Mutating a minibinder against a Bacteroidota twin-arginine translocation pathway signal protein

Target sequence: MERREAFKKMGLMGLIGISGMALVSCASKEEKIEKVSSIKASTIPKVKSERELLITNRELKTIADPANPTKAELKHTPEIIIGEKNERGNTLVKITVGKDGIIHPATENHWIDFIKVYVNDRLVVESEFANGGIRGYGHYYIELNKGDVVIVEAACNIHGIWENSIEV

Starting binder, 78 residues: EEFIFEVENGNDSYVRTRFADGTVVEYYFIDGDLSYVEVYTPNGRLKVFYYDPDSSVLYDEDGKRYTYEDFLESLFDQ

The two are predicted to dock like this:
């Protein structure tokens, strides 16, 4: 079933498939699906979008003096938290932009455009964020082994691409 | 694991995540809340998950319940 037909079904399914929810819940879900369809049409353009025009800096950056980071550097630097390996051999990796509890803004014209995660120089996952509200967070299960090097890039649309790394 | 995506000012938004195996996950937010998630498998199959903010869980199209952690783990069964 195509994605657009799933949207239409979702609106219709608000009447059929929600046995544990009230009719108000079904109506609310249908309204949300219609709104999401509009968002998807506005955010996946065939031509350069207003979002793309707001991306003006791809300079690669890191904290200049690790002993004395500035607040601006911390705000842009991705924090990497390596969790436990699950029974399938995958490890939960949590990324927050930025570091030390300083959270990067998420406005229409200033946000984290993407997060990329590399393991031993191989790109394993990438998240792309809409401008205008969503903050730069990433939760991923990734195959990691002791000795692997995890490198994370977080891209601010105007202040460059910021890197952090950790050895597992 | 708690779902921690944060949307400022109750805005509509999205996140698209692409894994090296070709899996694509698209998160859609309405009025600041996660609404639903689309998962495209490497072979092009679409799976849809609906978020219930009251219980903080996701439901697939068959009504099967996933915590956020269960959902994240399920991405490796593709």
């Amino acid at each position: 079933m195509e994605r657009r037909e799933a949207f239409k079904k979702m609106g219709l399914m608000g009447l059929i498939g929600i046995s544990g929810m009230a009719l108000v819940s079904c109506a609310s879900k249908e309204e949300k699906i219609e709104k999401v369809s509009s968002i998807k049409a506005s955010t996946i353009p065939k031509v350069k979008s207003e979002r793309e025009l707001l991306i003006t800096n791809r300079e690669l950056k890191t904290i200049a003096d690790p002993a004395n980071p500035t607040k601006a550097e911390l705000k842009h630097t991705p924090e990497i938290i390596i969790g436990e390996k699950n029974e399938r051999g995958n490890t939960l990796v949590k990324i927050t932009v930025g570091k030390d509890g300083i959270i990067h803004p998420a406005t229409e014209n200033h946000w984290i455009d993407f997060i990329k995660v590399y393991v031993n120089d191989r790109l394993v996952v990438e998240s792309e964020f809409a401008n205008g509200g969503i903050r730069g967070y990433g939760h991923y299960y990734i195959e990691l082994n002791k000795g692997d090097v995890v490198i994370v890039e977080a891209a601010c649309n105007i202040h460059g691409i910021w890197e952090n790394s950790i050895e597992v | 694991e708690e779902f921690i995506f944060e949307v400022e000012n109750g805005n509509d938004s999205y996140v698209r995540t692409r894994f090296a195996d070709g899996t694509v996950v698209e998160y859609y937010f309405i009025d600041g809340d996660l609404s639903y998630v689309e998962v495209y498998t490497p072979n092009g199959r679409l799976k849809v998950f609906y978020y219930d903010p009251d219980s903080s869980v996701l439901y697939d199209e068959d009504g099967k319940r996933y915590t956020y952690e269960d959902f994240l783990e399920s991405l490796f069964d593709q």

Every structure and every effect on binding described here is a computational prediction, not a measurement.

Variant 1. With valine 15 to tyrosine and phenylalanine 19 to valine, predicted binding weakens sharply from the starting design. Both sit on the binder's first strand, where Val15 touches target Phe129 and Ile134, and Phe19 rests against target Val125 and Tyr140. The variant cannot be placed reliably on the target. Crowding at 15 or a gap at 19 could be responsible.

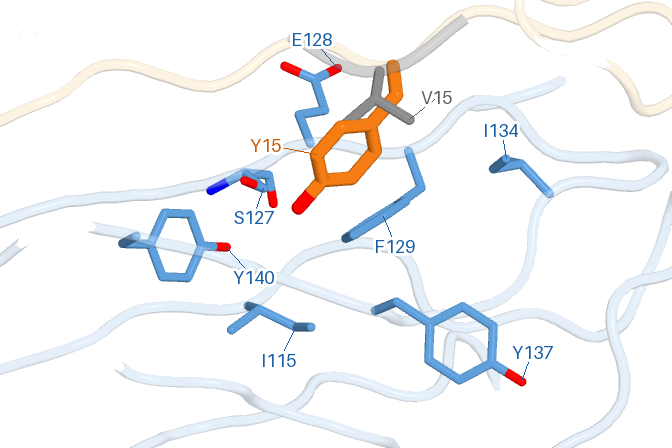
Valine 15 to tyrosine, overlaid on the earlier pose near target Phe129 and Ile134, with the old side chain gray, the new one orange and target residues blue. These views use one predicted model apiece and draw its polar contacts as dashes; the text counts only contacts that most of the models share.

Variant 2. The predicted outcome for phenylalanine 19 to methionine, compared with the best design so far, is a large loss. No dependable binding mode emerges. Methionine is hydrophobic but flexible, and probably cannot replace a flat ring against target Val125 and Tyr140.

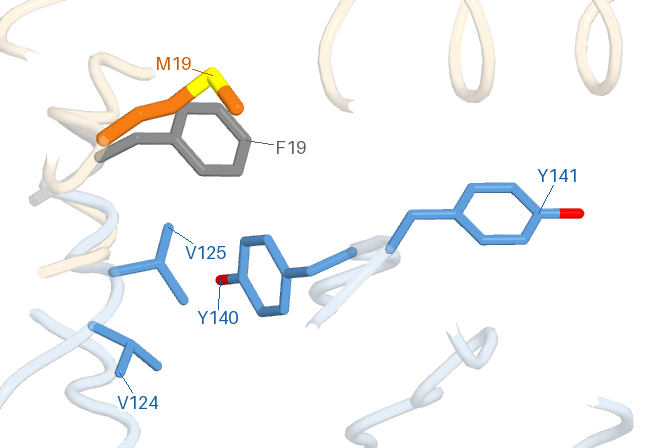
Phenylalanine 19 to methionine, overlaid on the earlier pose near target Val125 and Tyr140.

Variant 3. Against the best design so far, isoleucine 4 to leucine with leucine 72 to aspartate loses heavily on predicted affinity. Ile4, in the binder's opening loop, touches target Tyr137 and His139, while Leu72, in its helix, touches target Tyr141. The new complex is too uncertain to read. Putting a charge on a hydrophobic contact is the likelier culprit, though neither mutation is tested alone.

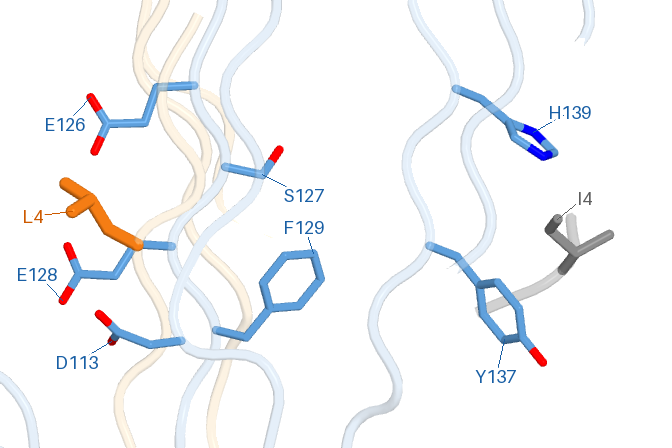
Isoleucine 4 to leucine, overlaid on the earlier pose near target Tyr137 and His139.

Variant 4. Alanine 20 to leucine with glutamate 73 to proline gives a much weaker predicted binder. Just past the first strand, Leu20 keeps alanine's backbone hydrogen bond to target Val124 and also reaches target Arg122. Pro73 touches target Arg88 but gives up glutamate's hydrogen bonds to target Asn86 and Tyr141. The binder moves, and its Phe5 leaves target Ile134. Proline may disturb the helix, but the two effects cannot be separated.

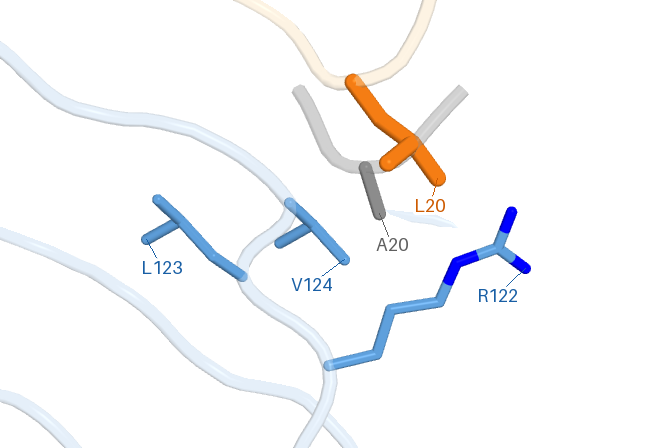
Alanine 20 to leucine, beside target Arg122 and Val124.

Variant 5. Arginine 16 to tyrosine with phenylalanine 76 to tyrosine greatly weakens the modelled interaction. Arg16, on the first strand, holds target Glu128 through both backbone hydrogen bonding and a salt bridge. Phe76, in the helix, lies against target Asn90 and Tyr141. The variant's position is unresolved. Tyrosine cannot supply the salt bridge, although the added hydroxyl at 76 may also matter.

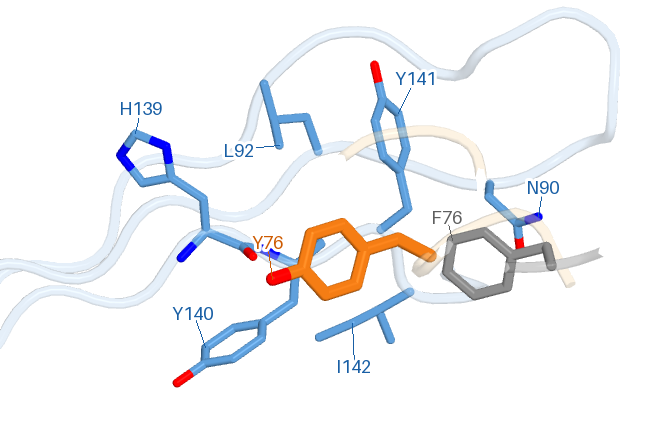
Phenylalanine 76 to tyrosine, overlaid on the earlier pose near target Asn90 and Tyr141.

Variant 6. Predicted target engagement falls far below the best design so far with arginine 16 to leucine and tyrosine 28 to serine. Again no trustworthy complex forms. Leucine removes the charge facing target Glu128, and serine removes a second-strand ring that touches target Val36 and Lys40. Two losses involving Arg16 suggest that its salt bridge matters, though each includes another mutation.

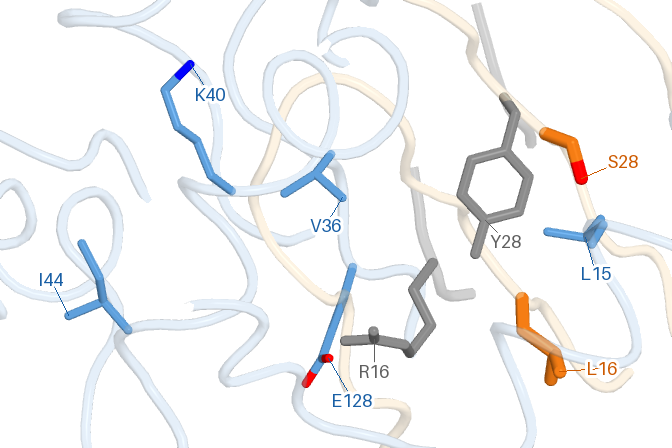
Arginine 16 to leucine and tyrosine 28 to serine, with target Glu128, Val36 and Lys40.

Variant 7. With valine 15 to arginine and threonine 17 to phenylalanine, predicted binding drops steeply. The new contacts cannot be established. Arginine brings a long, charged side chain to hydrophobic target Phe129 and Ile134. Phenylalanine lacks the hydroxyl of Thr17, which hydrogen bonds to target Ser127 and touches Tyr140. This stretch of strand may have room only for small residues.

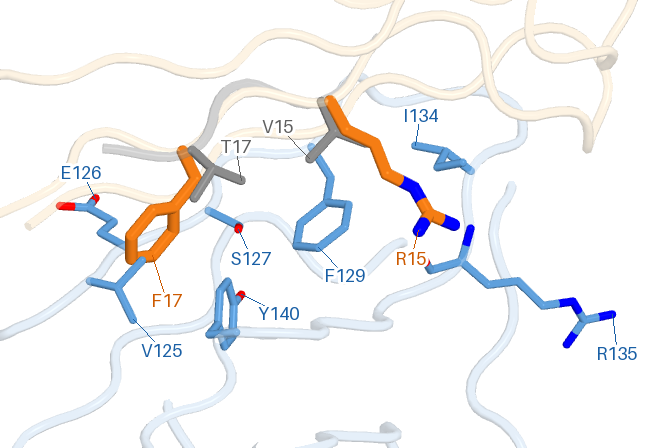
Valine 15 to arginine and threonine 17 to phenylalanine, overlaid on the earlier pose near target Ser127, Phe129, Ile134 and Tyr140.

Variant 8. The computed result for phenylalanine 19 to leucine is a large loss. As with methionine, the binder finds no convincing placement. Hydrophobicity alone seems insufficient beside target Val125 and Tyr140, which points to the aromatic ring.

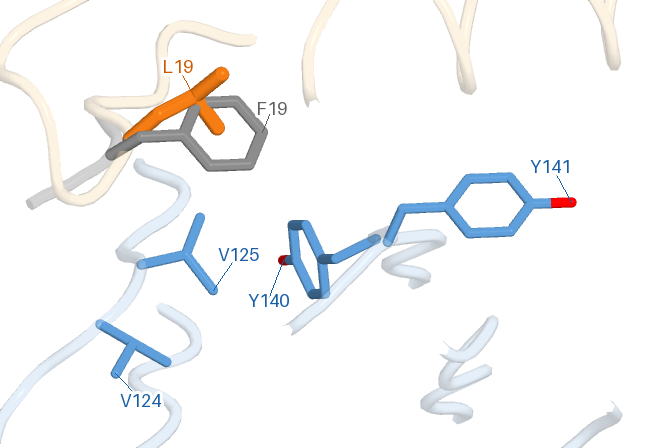
Phenylalanine 19 to leucine, overlaid on the earlier pose near target Val125 and Tyr140.

Variant 9. Against the best design so far, still the starting sequence, phenylalanine 5 to tryptophan loses badly on predicted affinity. Phe5, in the opening loop, leans on target Ile134. The variant yields no reliable structure of the complex, but the larger double ring plausibly does not fit there.

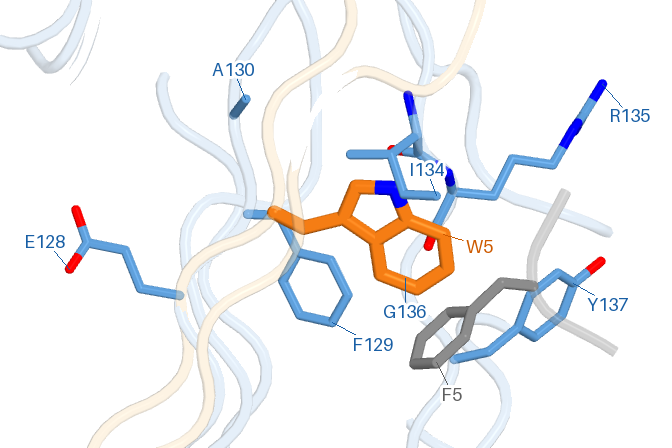
Phenylalanine 5 to tryptophan, overlaid on the earlier pose near target Ile134.

Variant 10. Phenylalanine 19 to tyrosine makes a stronger predicted binder and is carried forward. Tyr19 keeps the contacts with target Val125 and Tyr140, consistent with a preference for a ring. As the binder resettles, its Leu72 reaches target His139, its Tyr28 leaves target Lys40, and its Ile30 leaves target Lys32 and Lys35. The hydroxyl shows no hydrogen bond to the target, so the contacts do not clearly explain the gain.

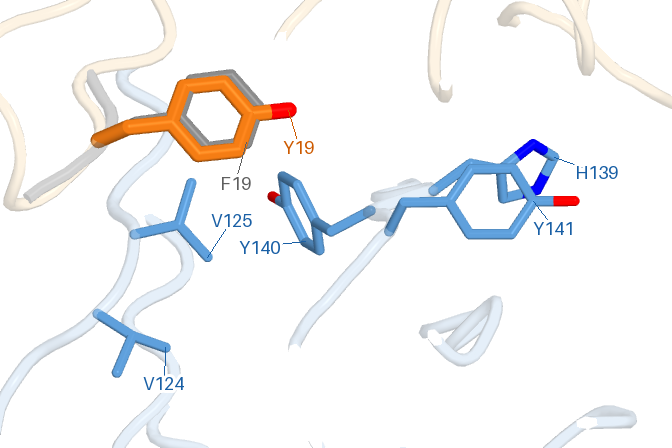
Phenylalanine 19 to tyrosine, beside target Val125 and Tyr140.

Variant 11. Glutamate 6 to isoleucine with glutamate 8 to aspartate strengthens the modelled interaction further, and both mutations are kept. In the opening loop, Ile6 gives up a salt bridge to target Arg135 and a hydrogen bond to target Tyr137. It still touches both, retains the backbone hydrogen bond to Arg135 and adds target Ile103. Asp8 preserves glutamate's salt bridge to Arg135 and hydrogen bonds to the backbone of target Ala106 and Gly133, and now nestles against Arg135. The binder shifts, taking its Tyr19 off target Tyr140. A hydrophobe at 6 and a short acid at 8 may divide the work well, but neither earns credit alone.

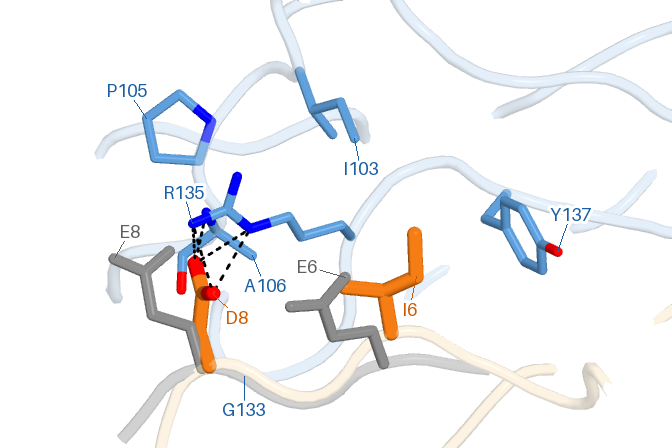
Glutamate 6 to isoleucine and glutamate 8 to aspartate, among target Ile103, Ala106, Gly133, Arg135 and Tyr137.

Variant 12. Predicted engagement with glutamate 69 to serine and aspartate 77 to glutamate is comparable to the best design so far, and neither is kept. In the helix, Glu69 only grazes target Leu92 and Tyr141, and Ser69 grazes just Tyr141. Near the binder's end, Glu77 trades aspartate's salt bridge to target Arg88 for a faint contact. That bridge appears dispensable, unless other small changes compensate.

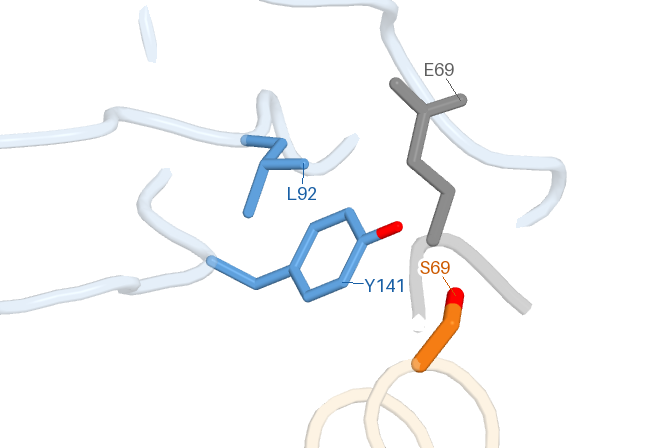
Glutamate 69 to serine, near target Leu92 and Tyr141.

Variant 13. With glutamate 1 to glutamine, predicted binding holds steady, and the mutation is not adopted. Neither residue makes a lasting contact with the target, so the terminal side chain's charge probably matters little. Binder Asp12 and Ser13 gain hydrogen bonds to target Asn131 as the pose adjusts, without evident benefit.

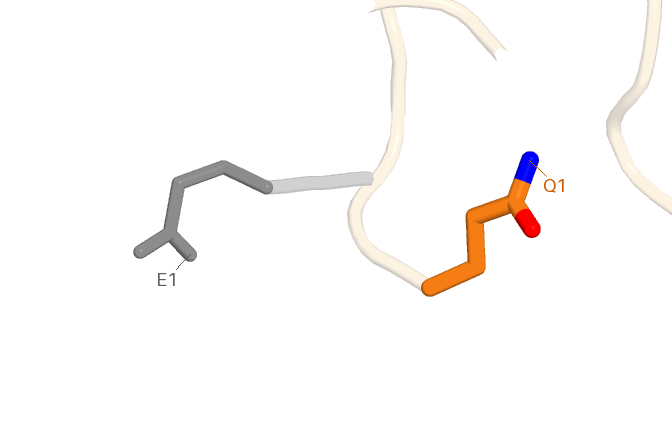
Glutamate 1 to glutamine, with the old binder overlaid on the new pose and no target residue close enough to draw.

Variant 14. The predicted outcome for phenylalanine 5 to proline is a loss. Pro5 still touches target Ile134, but neighboring binder Ile6 loses target Tyr137, while binder Tyr19 regains target Tyr140. Proline offers less surface and restricts the backbone, either of which could unsettle the loop.

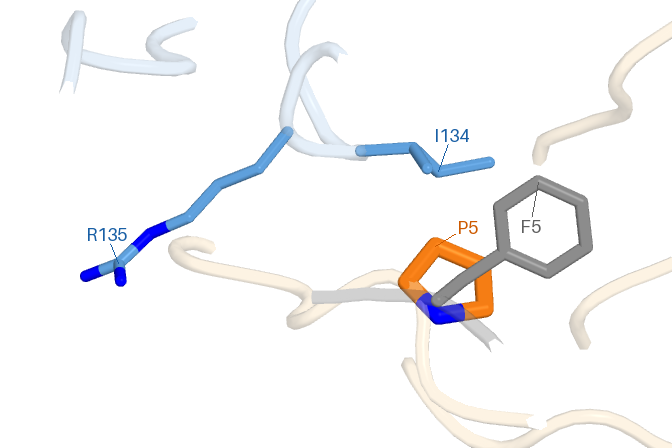
Phenylalanine 5 to proline, with the old binder overlaid on the new pose near target Ile134 and Arg135.

Variant 15. Against the best design so far, isoleucine 4 to proline with aspartate 8 to glutamate loses on predicted affinity. Pro4 sits against target Tyr137 and His139, where Ile4 only brushes Tyr137. Glu8 keeps its links to target Gly133 and Arg135 but lacks the hydrogen bond to target Ala106. That bond may matter, yet glutamate makes it in the design from variant 10, so side-chain length is not the whole explanation. Proline may contribute too.

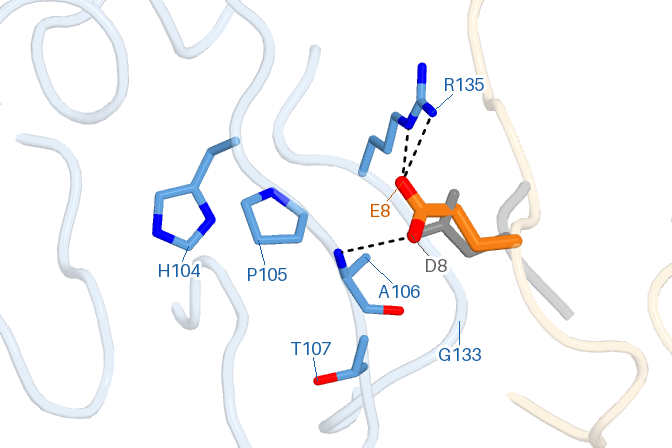
Aspartate 8 to glutamate, with the old binder overlaid on the new pose near target Ala106, Gly133 and Arg135.

Variant 16. Phenylalanine 5 to methionine gives a weaker predicted binder than the best design so far. Met5 keeps the contact with target Ile134. Binder Glu73 loses its hydrogen bond to target Tyr141, while binder Tyr68 gains one to target His139 and Tyr19 regains target Tyr140. These exchanges do not settle the cause. Taken with tryptophan and proline, the result suggests that phenylalanine's size and shape suit this spot.

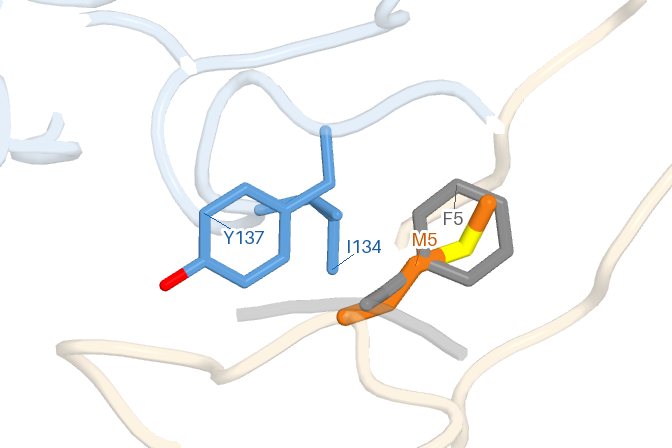
Phenylalanine 5 to methionine, with the old binder overlaid on the new pose near target Ile134 and Tyr137.

The best design overall is variant 11, which carries glutamate 6 to isoleucine, glutamate 8 to aspartate and phenylalanine 19 to tyrosine. It is predicted to bind far better than the start, with a confidently modelled interface.

Final binder: EEFIFIVDNGNDSYVRTRYADGTVVEYYFIDGDLSYVEVYTPNGRLKVFYYDPDSSVLYDEDGKRYTYEDFLESLFDQ

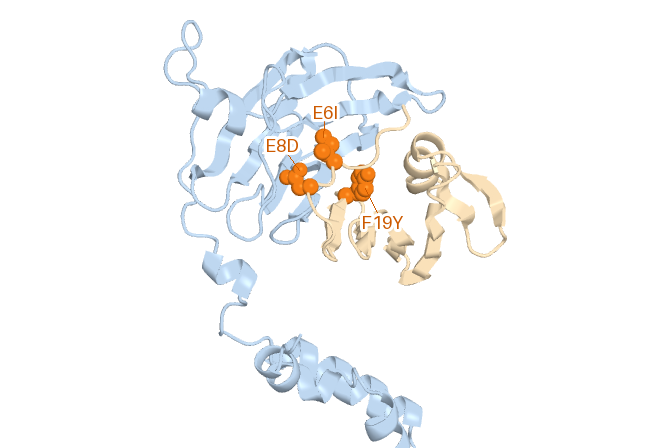
The whole final complex, with the target pale blue, the binder pale orange and the side chains that differ from the start as orange spheres.

The predictions favor a binder whose residues 14 to 20 pair backbone to backbone with target Ala130, Glu128, Glu126 and Val124. Position 19 wants an aromatic ring against target Val125, with tyrosine the best tried. Evidence from double mutations also supports a small hydrophobe at 15 against target Phe129 and Ile134, arginine at 16 facing target Glu128, and threonine at 17 bonding to target Ser127.

In the opening loop, they favor phenylalanine at 5, which joins binder Val7, Val15 and Phe29 around target Ile134. They also favor isoleucine at 6, against target Ile103 and Tyr137, together with aspartate at 8, pairing with target Arg135. In the helix, the best design surrounds target Tyr141 with hydrophobic Leu72 and Phe76 and hydrogen-bonding Glu73. Positions 1, 69 and 77 appear to tolerate the changes tried.

The predictions argue against aliphatic residues at 19 and against tryptophan, proline or methionine at 5. Less certainly, they discourage bulk at 15 and 17, loss of the charge at 16, an acid at 72 and proline at 73.